Practice Problems on a Nanobody Against a HAD Family Hydrolase

Target, a bacterial HAD family hydrolase: MKKLLIALDYDGTYTEDTKLWDAFIALATRAGHRVICCMMRYEDTEGDEVKDLLRGKVERIFFAGRKNKIEALGTHEIFPDIWIDDAPHWIFDDAI
Starting design, a nanobody, numbered like the target sequentially along the chain shown: QVQLVESGGGLVQAGGSLRLSCAASGFTGEILIVYWYRQAPGKEREWVAAIFLLTDGTRYADSVKGRFTISRDNAKNTVYLQMNSLKPEDTAVYYCNVLAVDDDDILHDYWGQGTQVTVSA

Structure prediction before any mutation:
Amino acid sequence: MKKLLIALDYDGTYTEDTKLWDAFIALATRAGHRVICCMMRYEDTEGDEVKDLLRGKVERIFFAGRKNKIEALGTHEIFPDIWIDDAPHWIFDDAI
Amino acid sequence: QVQLVESGGGLVQAGGSLRLSCAASGFTGEILIVYWYRQAPGKEREWVAAIFLLTDGTRYADSVKGRFTISRDNAKNTVYLQMNSLKPEDTAVYYCNVLAVDDDDILHDYWGQGTQVTVSA
């Protein structure tokens, strides 16, 4: 079975139904997949809520700070197989 | 047949402590997440705490953080909510909610019937 790396968005995705996404994270993790969270927030000014909510649920939490997500994760040599995102253009485009 | 039994509620003075238990019986699958919710008279049911059993990750509502601790006993298939420094505002019926998969990997969302916690001034 292929182990997938899944990048889950926070704002507009996880925040819209936390119980649904908690179930998804638990099932994916049980099946041997890796779930990370990646969002456009700045860590120092906007990150505390996310860390409080997702700590111990996902493998890692990444704050792209308005940089496009694929480039932000790429600087850490992280390349998701699956993206779950309500605003997928931020995967490829910077938010200015 | 899966049964969830909450226990440990009761009457306590402000500043006191109670320990709630959520015991699952008749269950052969795997529990993934246990939540505690509460509902005060005339109010909406609100989330209190959660534990992810695969990671032991715990989460708490802001109103209870630092006072409540969720934990588990794998040997007894039981999850606990330790409630310290109780306030009259904590008065509510407390519900255990369990997300689990059975032996056929079918997802189930089980609820207990609730246990009353009353905190007197």

Structures and outcomes here are computed, not measured: each change in binding reflects how a structure prediction model rates that variant's interface.

1. Problem: The starting design is the current lead. I hope you don't mind my asking, but is F52S, a mutation in CDR2, predicted to reduce how well the binder holds onto the target?
Solution: Yes, the predicted hold is reduced. In the lead, the binder's Phe52 lies against the target's Asp22 and Lys57. With Ser52 the model cannot settle on a reliable placement, so no new contacts can be read. A likely reason is size: serine is too small to replace the lost aromatic surface. The starting design remains the lead.

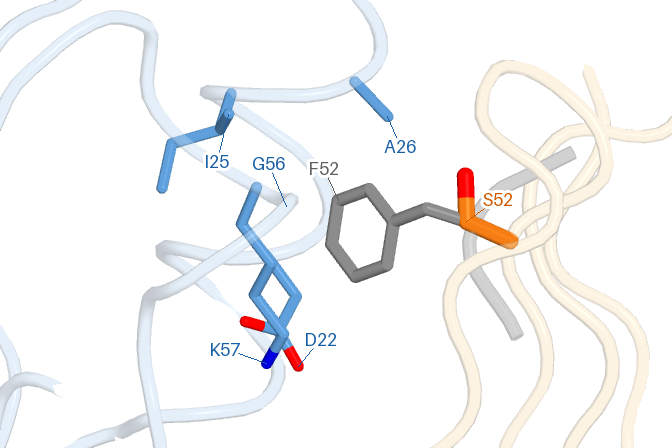
Close-up of F52S, with the old side chain gray, the new one orange and target residues including Asp22, Ile25, Ala26 and Lys57 blue. Each close-up shows one of several predicted models, with close polar atoms joined by dashes; the text follows the consensus of the predictions, so the two can differ.

2. Problem: Does L99R, in CDR3, strengthen the predicted binding of the binder to the target?
Solution: No, binding is predicted to get weaker. Leu99 of the binder rests on the target's Ala23. The arginine variant has no trustworthy modelled pose, so its contacts stay unknown. Perhaps a charged side chain suits small, nonpolar Ala23 poorly, and the target's positive Lys19 is also close by. The mutation is dropped.

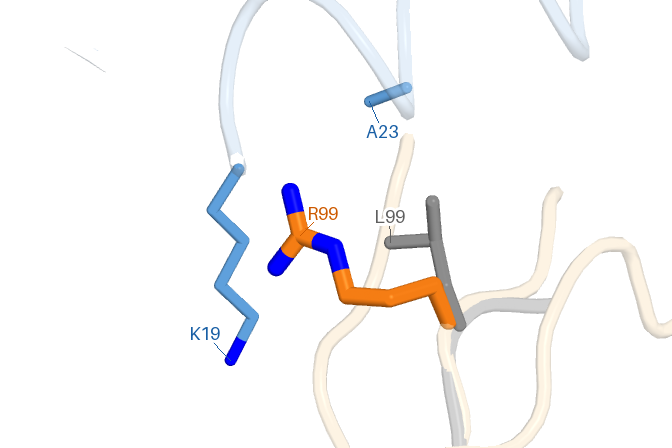
Close-up of L99R, laid onto the earlier design's pose, with the target's Lys19 and Ala23.

3. Problem: Would swapping the current lead for the L99H variant improve our predicted hit against the target?
Solution: No, a predicted setback. The contact at stake is again the binder's Leu99 against the target's Ala23, and again the model gives no dependable position for the replacement. Histidine does have a ring, but a polar one, which may be why it fails to stand in for leucine here. The lead is unchanged.

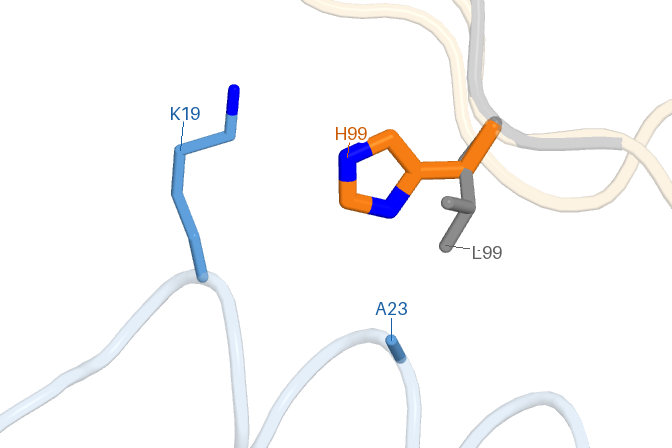
Close-up of L99H, with the target's Lys19 and Ala23.

4. Problem: In the computational model, does I33T + L54D, one mutation in CDR1 and one in CDR2, tighten or loosen the complex with the target?
Solution: It loosens the modelled complex. Ile33 of the binder sits against the target's Asp22 and Ala26, while Leu54 covers the target's Thr29 and Arg30. Neither replacement is placed with confidence. Both mutations exchange a nonpolar side chain for a polar or charged one, a plausible cause, but the pair cannot show which matters more. The candidate is set aside.

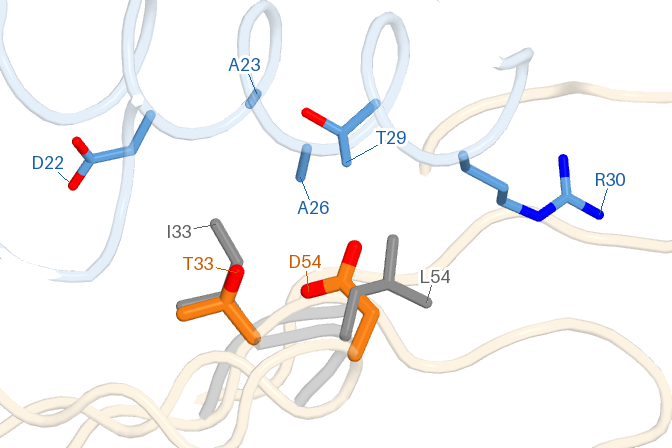
Close-up of I33T and L54D, laid onto the earlier design's pose, with the target's Asp22, Ala23, Ala26, Thr29 and Arg30.

5. Problem: May I ask whether Y35R, in CDR1, is predicted to reduce how well the binder holds onto the target?
Solution: Yes, the predicted hold is greatly reduced. The binder's Tyr35 does two jobs in the lead: it lies against the target's Lys19 and hydrogen-bonds to the target's Asp22. The arginine variant's arrangement is too uncertain to read. Arginine could in principle attract Asp22, but it also brings positive charge to Lys19 and loses the aromatic ring, which may explain the large drop. Tyr35 stays.

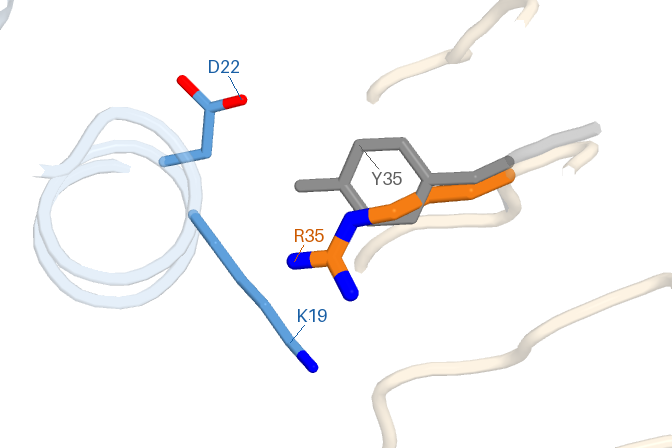
Close-up of Y35R, with the target's Lys19 and Asp22.

6. Problem: Does F52L + L54K, a pair of mutations in CDR2, strengthen the predicted binding of the binder to the target?
Solution: No, binding is predicted to get weaker. Phe52 of the binder touches the target's Asp22 and Lys57, and Leu54 touches Thr29 and Arg30. The model is unsure where either new side chain goes. Lys54 would put a positive charge near the target's Arg30, a likely handicap, yet the smaller Leu52 could contribute too. The lead stands.

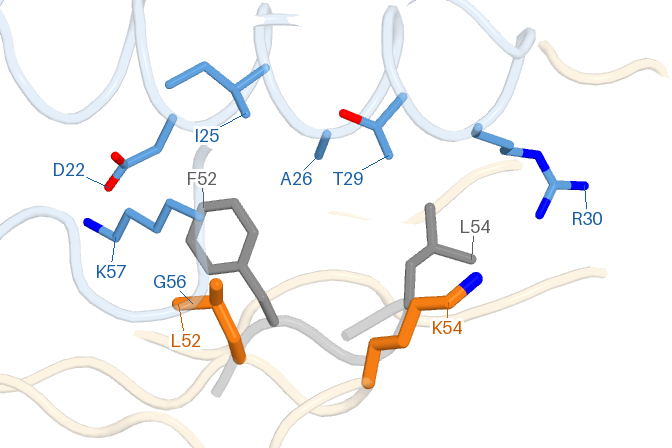
Close-up of F52L and L54K, with target residues including Asp22, Ile25, Ala26, Thr29, Arg30 and Lys57.

7. Problem: Would swapping the current lead for the D109R variant, mutated in CDR3, improve our predicted hit against the target?
Solution: No, a severe predicted setback. Asp109 of the binder forms a salt bridge with the target's Lys19. Arginine reverses the charge, so attraction probably becomes repulsion. No firm pose emerges for the variant, so this reading rests on the contact that was there before. Asp109 is kept.

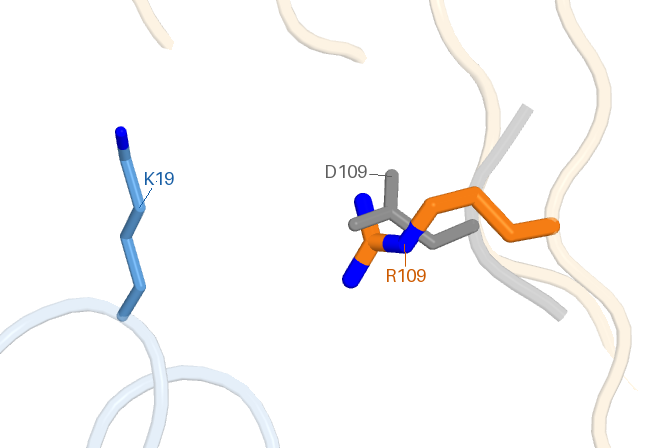
Close-up of D109R, with the target's Lys19.

8. Problem: In the computational model, does T58A + N97D, one mutation in CDR2 and one in CDR3, tighten or loosen the complex with the target?
Solution: It tightens the modelled complex, and this candidate becomes the current lead. Position 58 has no steady contact with the target before or after. At position 97, the binder's asparagine hydrogen-bonds to the target's Lys19, whereas aspartate forms a salt bridge with it. The binder's Phe52 also gains contact with the target's Ile25. The added opposite charge at Lys19 is the likelier source of the gain, though the two mutations are not tested apart.

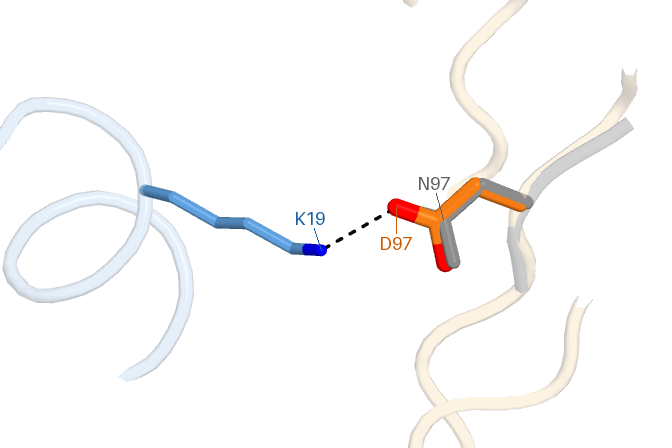
Close-up of N97D, with the target's Lys19.

9. Problem: Would it be fair to ask whether L99F, in CDR3, is predicted to reduce how well the binder holds onto the target?
Solution: No, the predicted hold becomes firmer, and L99F joins T58A and N97D in the current lead. Leu99 of the binder makes only light contact with the target's Lys19 and Ala23; Phe99 lies firmly against both. The binder's Arg59 also gains contact with the target's Asp52. The larger aromatic side chain probably fills this spot better.

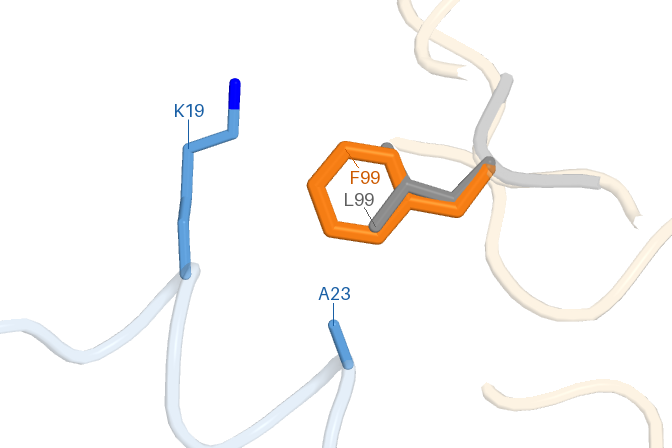
Close-up of L99F, with the target's Lys19 and Ala23.

10. Problem: Does L54D + T55G, in CDR2, strengthen the predicted binding of the binder to the target?
Solution: No, binding is predicted to get weaker. The binder's Leu54 covers the target's Thr29 and Arg30, and Thr55 touches Gly56 and hydrogen-bonds to its backbone. Asp54 and Gly55 keep no steady contact with the target. Glycine has no side chain to make that hydrogen bond, but the loss at 54 happens alongside it, so the blame cannot be divided. Neither mutation is carried forward.

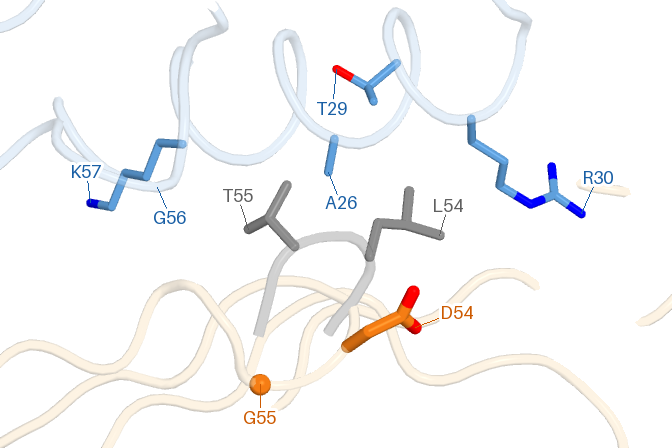
Close-up of L54D and T55G, with the target's Ala26, Thr29, Arg30, Gly56 and Lys57.

11. Problem: Would swapping the current lead for the F52Y variant improve our predicted hit against the target?
Solution: No, a predicted setback. In the lead, the binder's Phe52 spreads over the target's Asp22, Ile25, Ala26 and Lys57. Tyr52 gains hydrogen bonds to Asp22 and Lys57 but gives up Ile25 and Ala26, and the binder's Arg59 loses its contact with Asp52. The new polar bonds apparently do not repay the lost nonpolar contact. Phe52 stays.

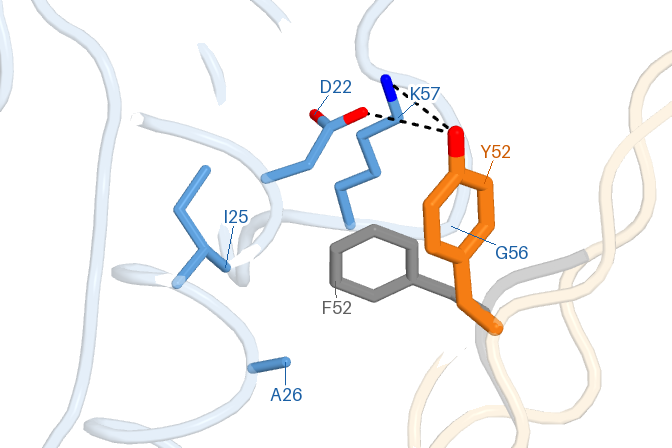
Close-up of F52Y, with target residues including Asp22, Ile25, Ala26 and Lys57.

12. Problem: In the computational model, does R59K, in CDR2, tighten or loosen the complex with the target?
Solution: Neither; the modelled complex is about as good as before. Lys59 keeps the hydrogen bonds that the binder's Arg59 makes to the backbone of the target's Asp52 and Arg55, but not the side-chain packing against them. The binder's Phe52 also loses contact with Ala26. Lysine carries the same positive charge as arginine, which may be why little changes. The lead keeps Arg59.

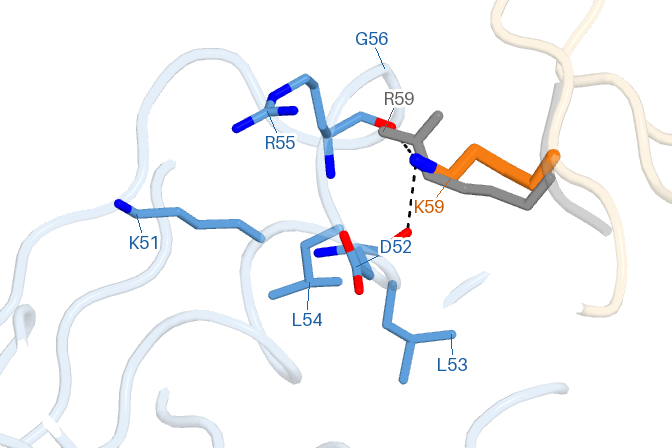
Close-up of R59K, with target residues including Asp52, Leu53 and Arg55.

13. Problem: If I may ask, is V101L, in CDR3, predicted to reduce how well the binder holds onto the target?
Solution: Yes, the predicted hold is reduced. Both the old valine and the new leucine rest on the target's Arg30, so the direct contact survives. What disappears is a neighbour's: the binder's Leu32 no longer touches Arg30. The bulkier leucine may crowd it out, though the contacts alone do not prove this. Val101 is retained.

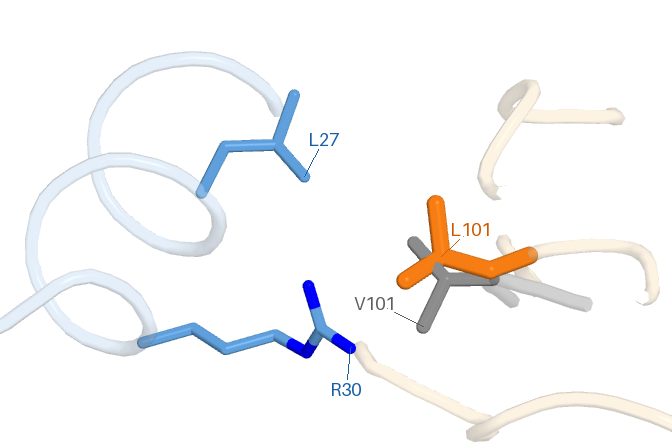
Close-up of V101L, with the target's Leu27 and Arg30.

14. Problem: Does D105A, in CDR3, strengthen the predicted binding of the binder to the target?
Solution: No, binding is predicted to get weaker. Asp105 of the binder forms a salt bridge with the target's Arg30, and Ala105 reaches nothing on the target steadily. Alanine has no charge to offer Arg30, which fits the loss. The lead keeps its aspartate.

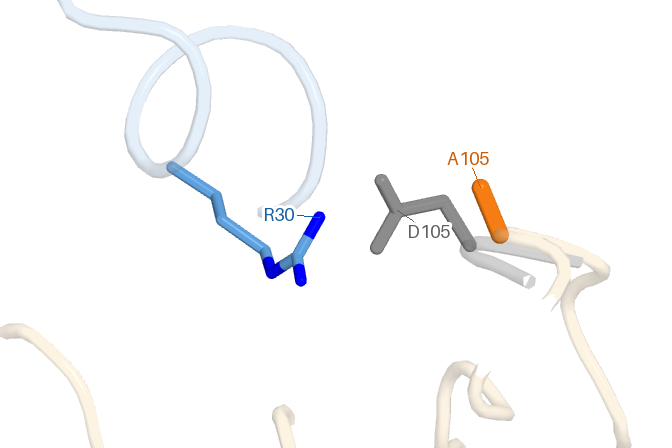
Close-up of D105A, with the target's Arg30.

15. Problem: Would swapping the current lead for the Y35P + F99Q variant, mutated in CDR1 and CDR3, improve our predicted hit against the target?
Solution: No, a severe predicted setback. The binder's Tyr35 touches the target's Lys19 and bonds to Asp22, while Phe99 covers Lys19 and Ala23. The model offers no reliable view of either replacement. Two aromatic side chains vanish at once, a probable cause, but their shares cannot be separated. The lead is unchanged.

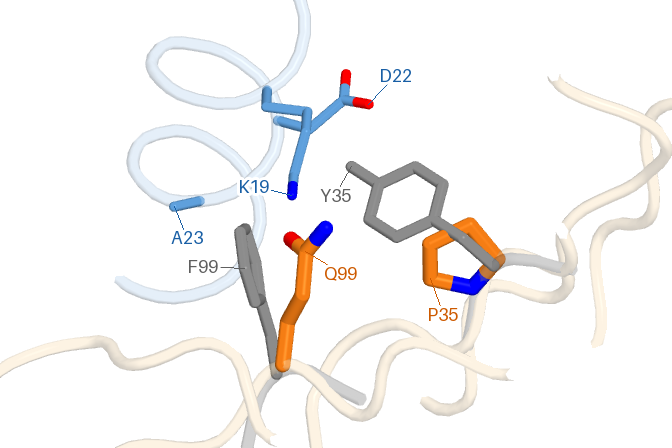
Close-up of Y35P and F99Q, laid onto the earlier design's pose, with the target's Lys19, Asp22 and Ala23.

16. Problem: In the computational model, does L32K, in CDR1, tighten or loosen the complex with the target?
Solution: It loosens the modelled complex badly. The binder's Leu32 nestles against the target's Ala26, Leu27 and Arg30. Lysine's position is not resolved with any certainty. It would bring a positive charge to a largely nonpolar patch beside the positive Arg30, a reasonable explanation for so large a loss. Leu32 stays.

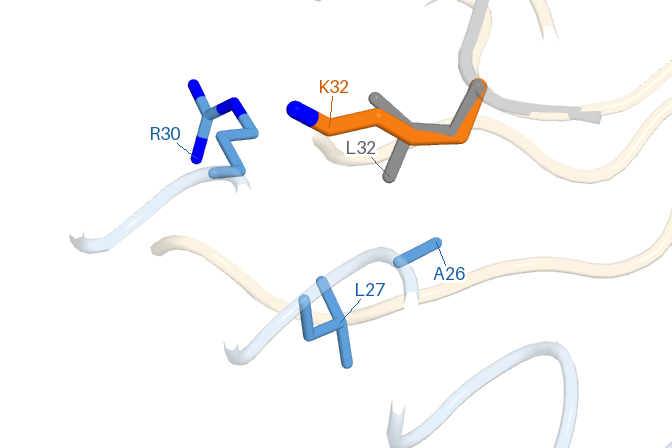
Close-up of L32K, laid onto the earlier design's pose, with the target's Ala26, Leu27 and Arg30.

17. Problem: I hope the question is welcome: is R59Q, in CDR2, predicted to reduce how well the binder holds onto the target?
Solution: No, the predicted hold becomes much firmer, and R59Q is added to the current lead. The binder's Arg59 bonds to the backbone of the target's Asp52 and Arg55, but its positive charge lies close to that of Arg55. Gln59 keeps the bond to Arg55's backbone and packs against Leu53 and Lys57. The binder's Trp47 gains Leu53, while Phe52 loses Ala26. Removing the like charge probably helps, which also fits the flat result for R59K, where the charge remained.

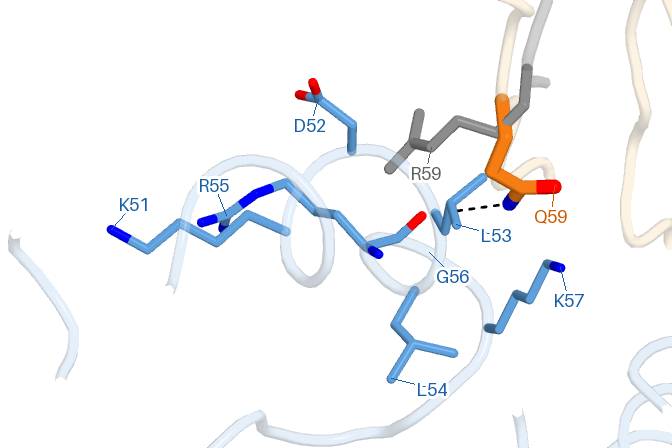
Close-up of R59Q, with target residues including Asp52, Leu53, Arg55 and Lys57.

18. Problem: Does L54Q, in CDR2, strengthen the predicted binding of the binder to the target?
Solution: No, binding is predicted to stay about the same. The binder's Leu54 touches the target's Thr29 and Arg30; Gln54 keeps Thr29 and loses Arg30. Glutamine is uncharged and close to leucine in size, which may be why the swap costs so little. With no gain to show, it is not carried forward.

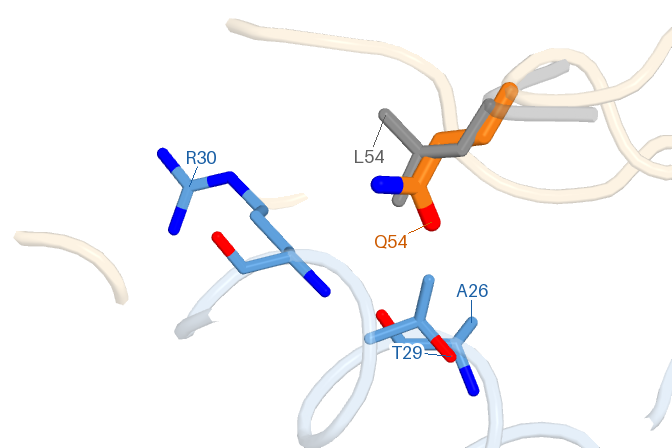
Close-up of L54Q, with the target's Ala26, Thr29 and Arg30.

19. Problem: Would swapping the current lead for the F52W + F99L variant, mutated in CDR2 and CDR3, improve our predicted hit against the target?
Solution: No, it's a lateral change by prediction. Trp52 of the binder keeps the target's Asp22 and Lys57 and adds Ile25 and Ala26. Leu99 holds Ala23 but lets go of Lys19, and the binder's Leu32 loses Arg30. The wider reach of the larger tryptophan may offset the losses elsewhere, but the pair leaves that unproven. The lead stays as it is.

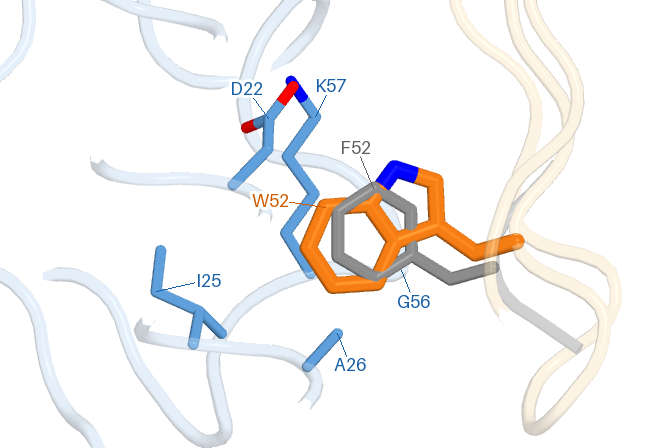
Close-up of F52W, with target residues including Asp22, Ile25, Ala26 and Lys57.

The overall best is therefore the lead from Problem 17, which carries T58A, N97D, L99F and R59Q and is predicted to bind far better than the starting design.
Final design: QVQLVESGGGLVQAGGSLRLSCAASGFTGEILIVYWYRQAPGKEREWVAAIFLLTDGAQYADSVKGRFTISRDNAKNTVYLQMNSLKPEDTAVYYCDVFAVDDDDILHDYWGQGTQVTVSA

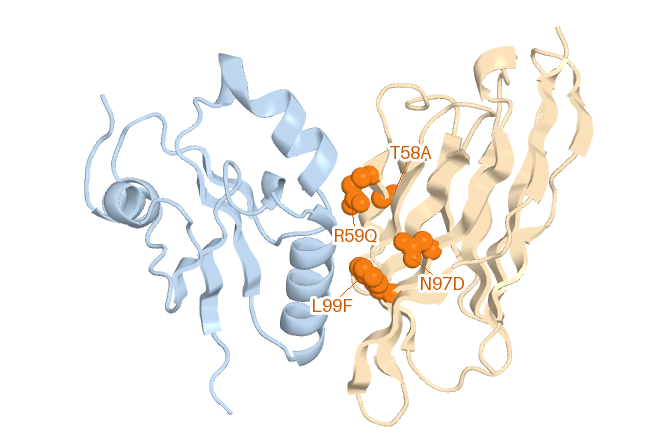
The whole final complex, with the target pale blue, the binder pale orange and the side chains that differ from the start as orange spheres.

What does this target want from a binder? The predictions favor negative charge facing its two positive helix residues. For Lys19, that means aspartate at binder positions 97 and 109, although the gain at 97 arrived together with T58A. For Arg30, it means aspartate at 105. Positive charge near either one is best avoided, as the large predicted losses with Y35R, L32K and D109R suggest.

Between these charges, the predictions favor nonpolar and aromatic side chains: leucine at 32, tyrosine at 35, and phenylalanine at 52 and 99. Serine and tyrosine both do worse at 52; tryptophan there remains an open question, since it was tried only alongside F99L. At 99, phenylalanine is favored over leucine, while arginine and histidine fared worse even than leucine. Valine at 101 is preferred to the larger leucine.

Near Arg55 and Lys57, position 59 favors an uncharged polar side chain, glutamine, over arginine or lysine. Position 54 accepts leucine or glutamine about equally; aspartate and lysine appeared there only in losing pairs, so the case against them is suggestive. The same caution covers I33T and T55G. Glu30, Lys65 and Leu107 also touch the target in the final model, but were never varied, so their importance remains untested.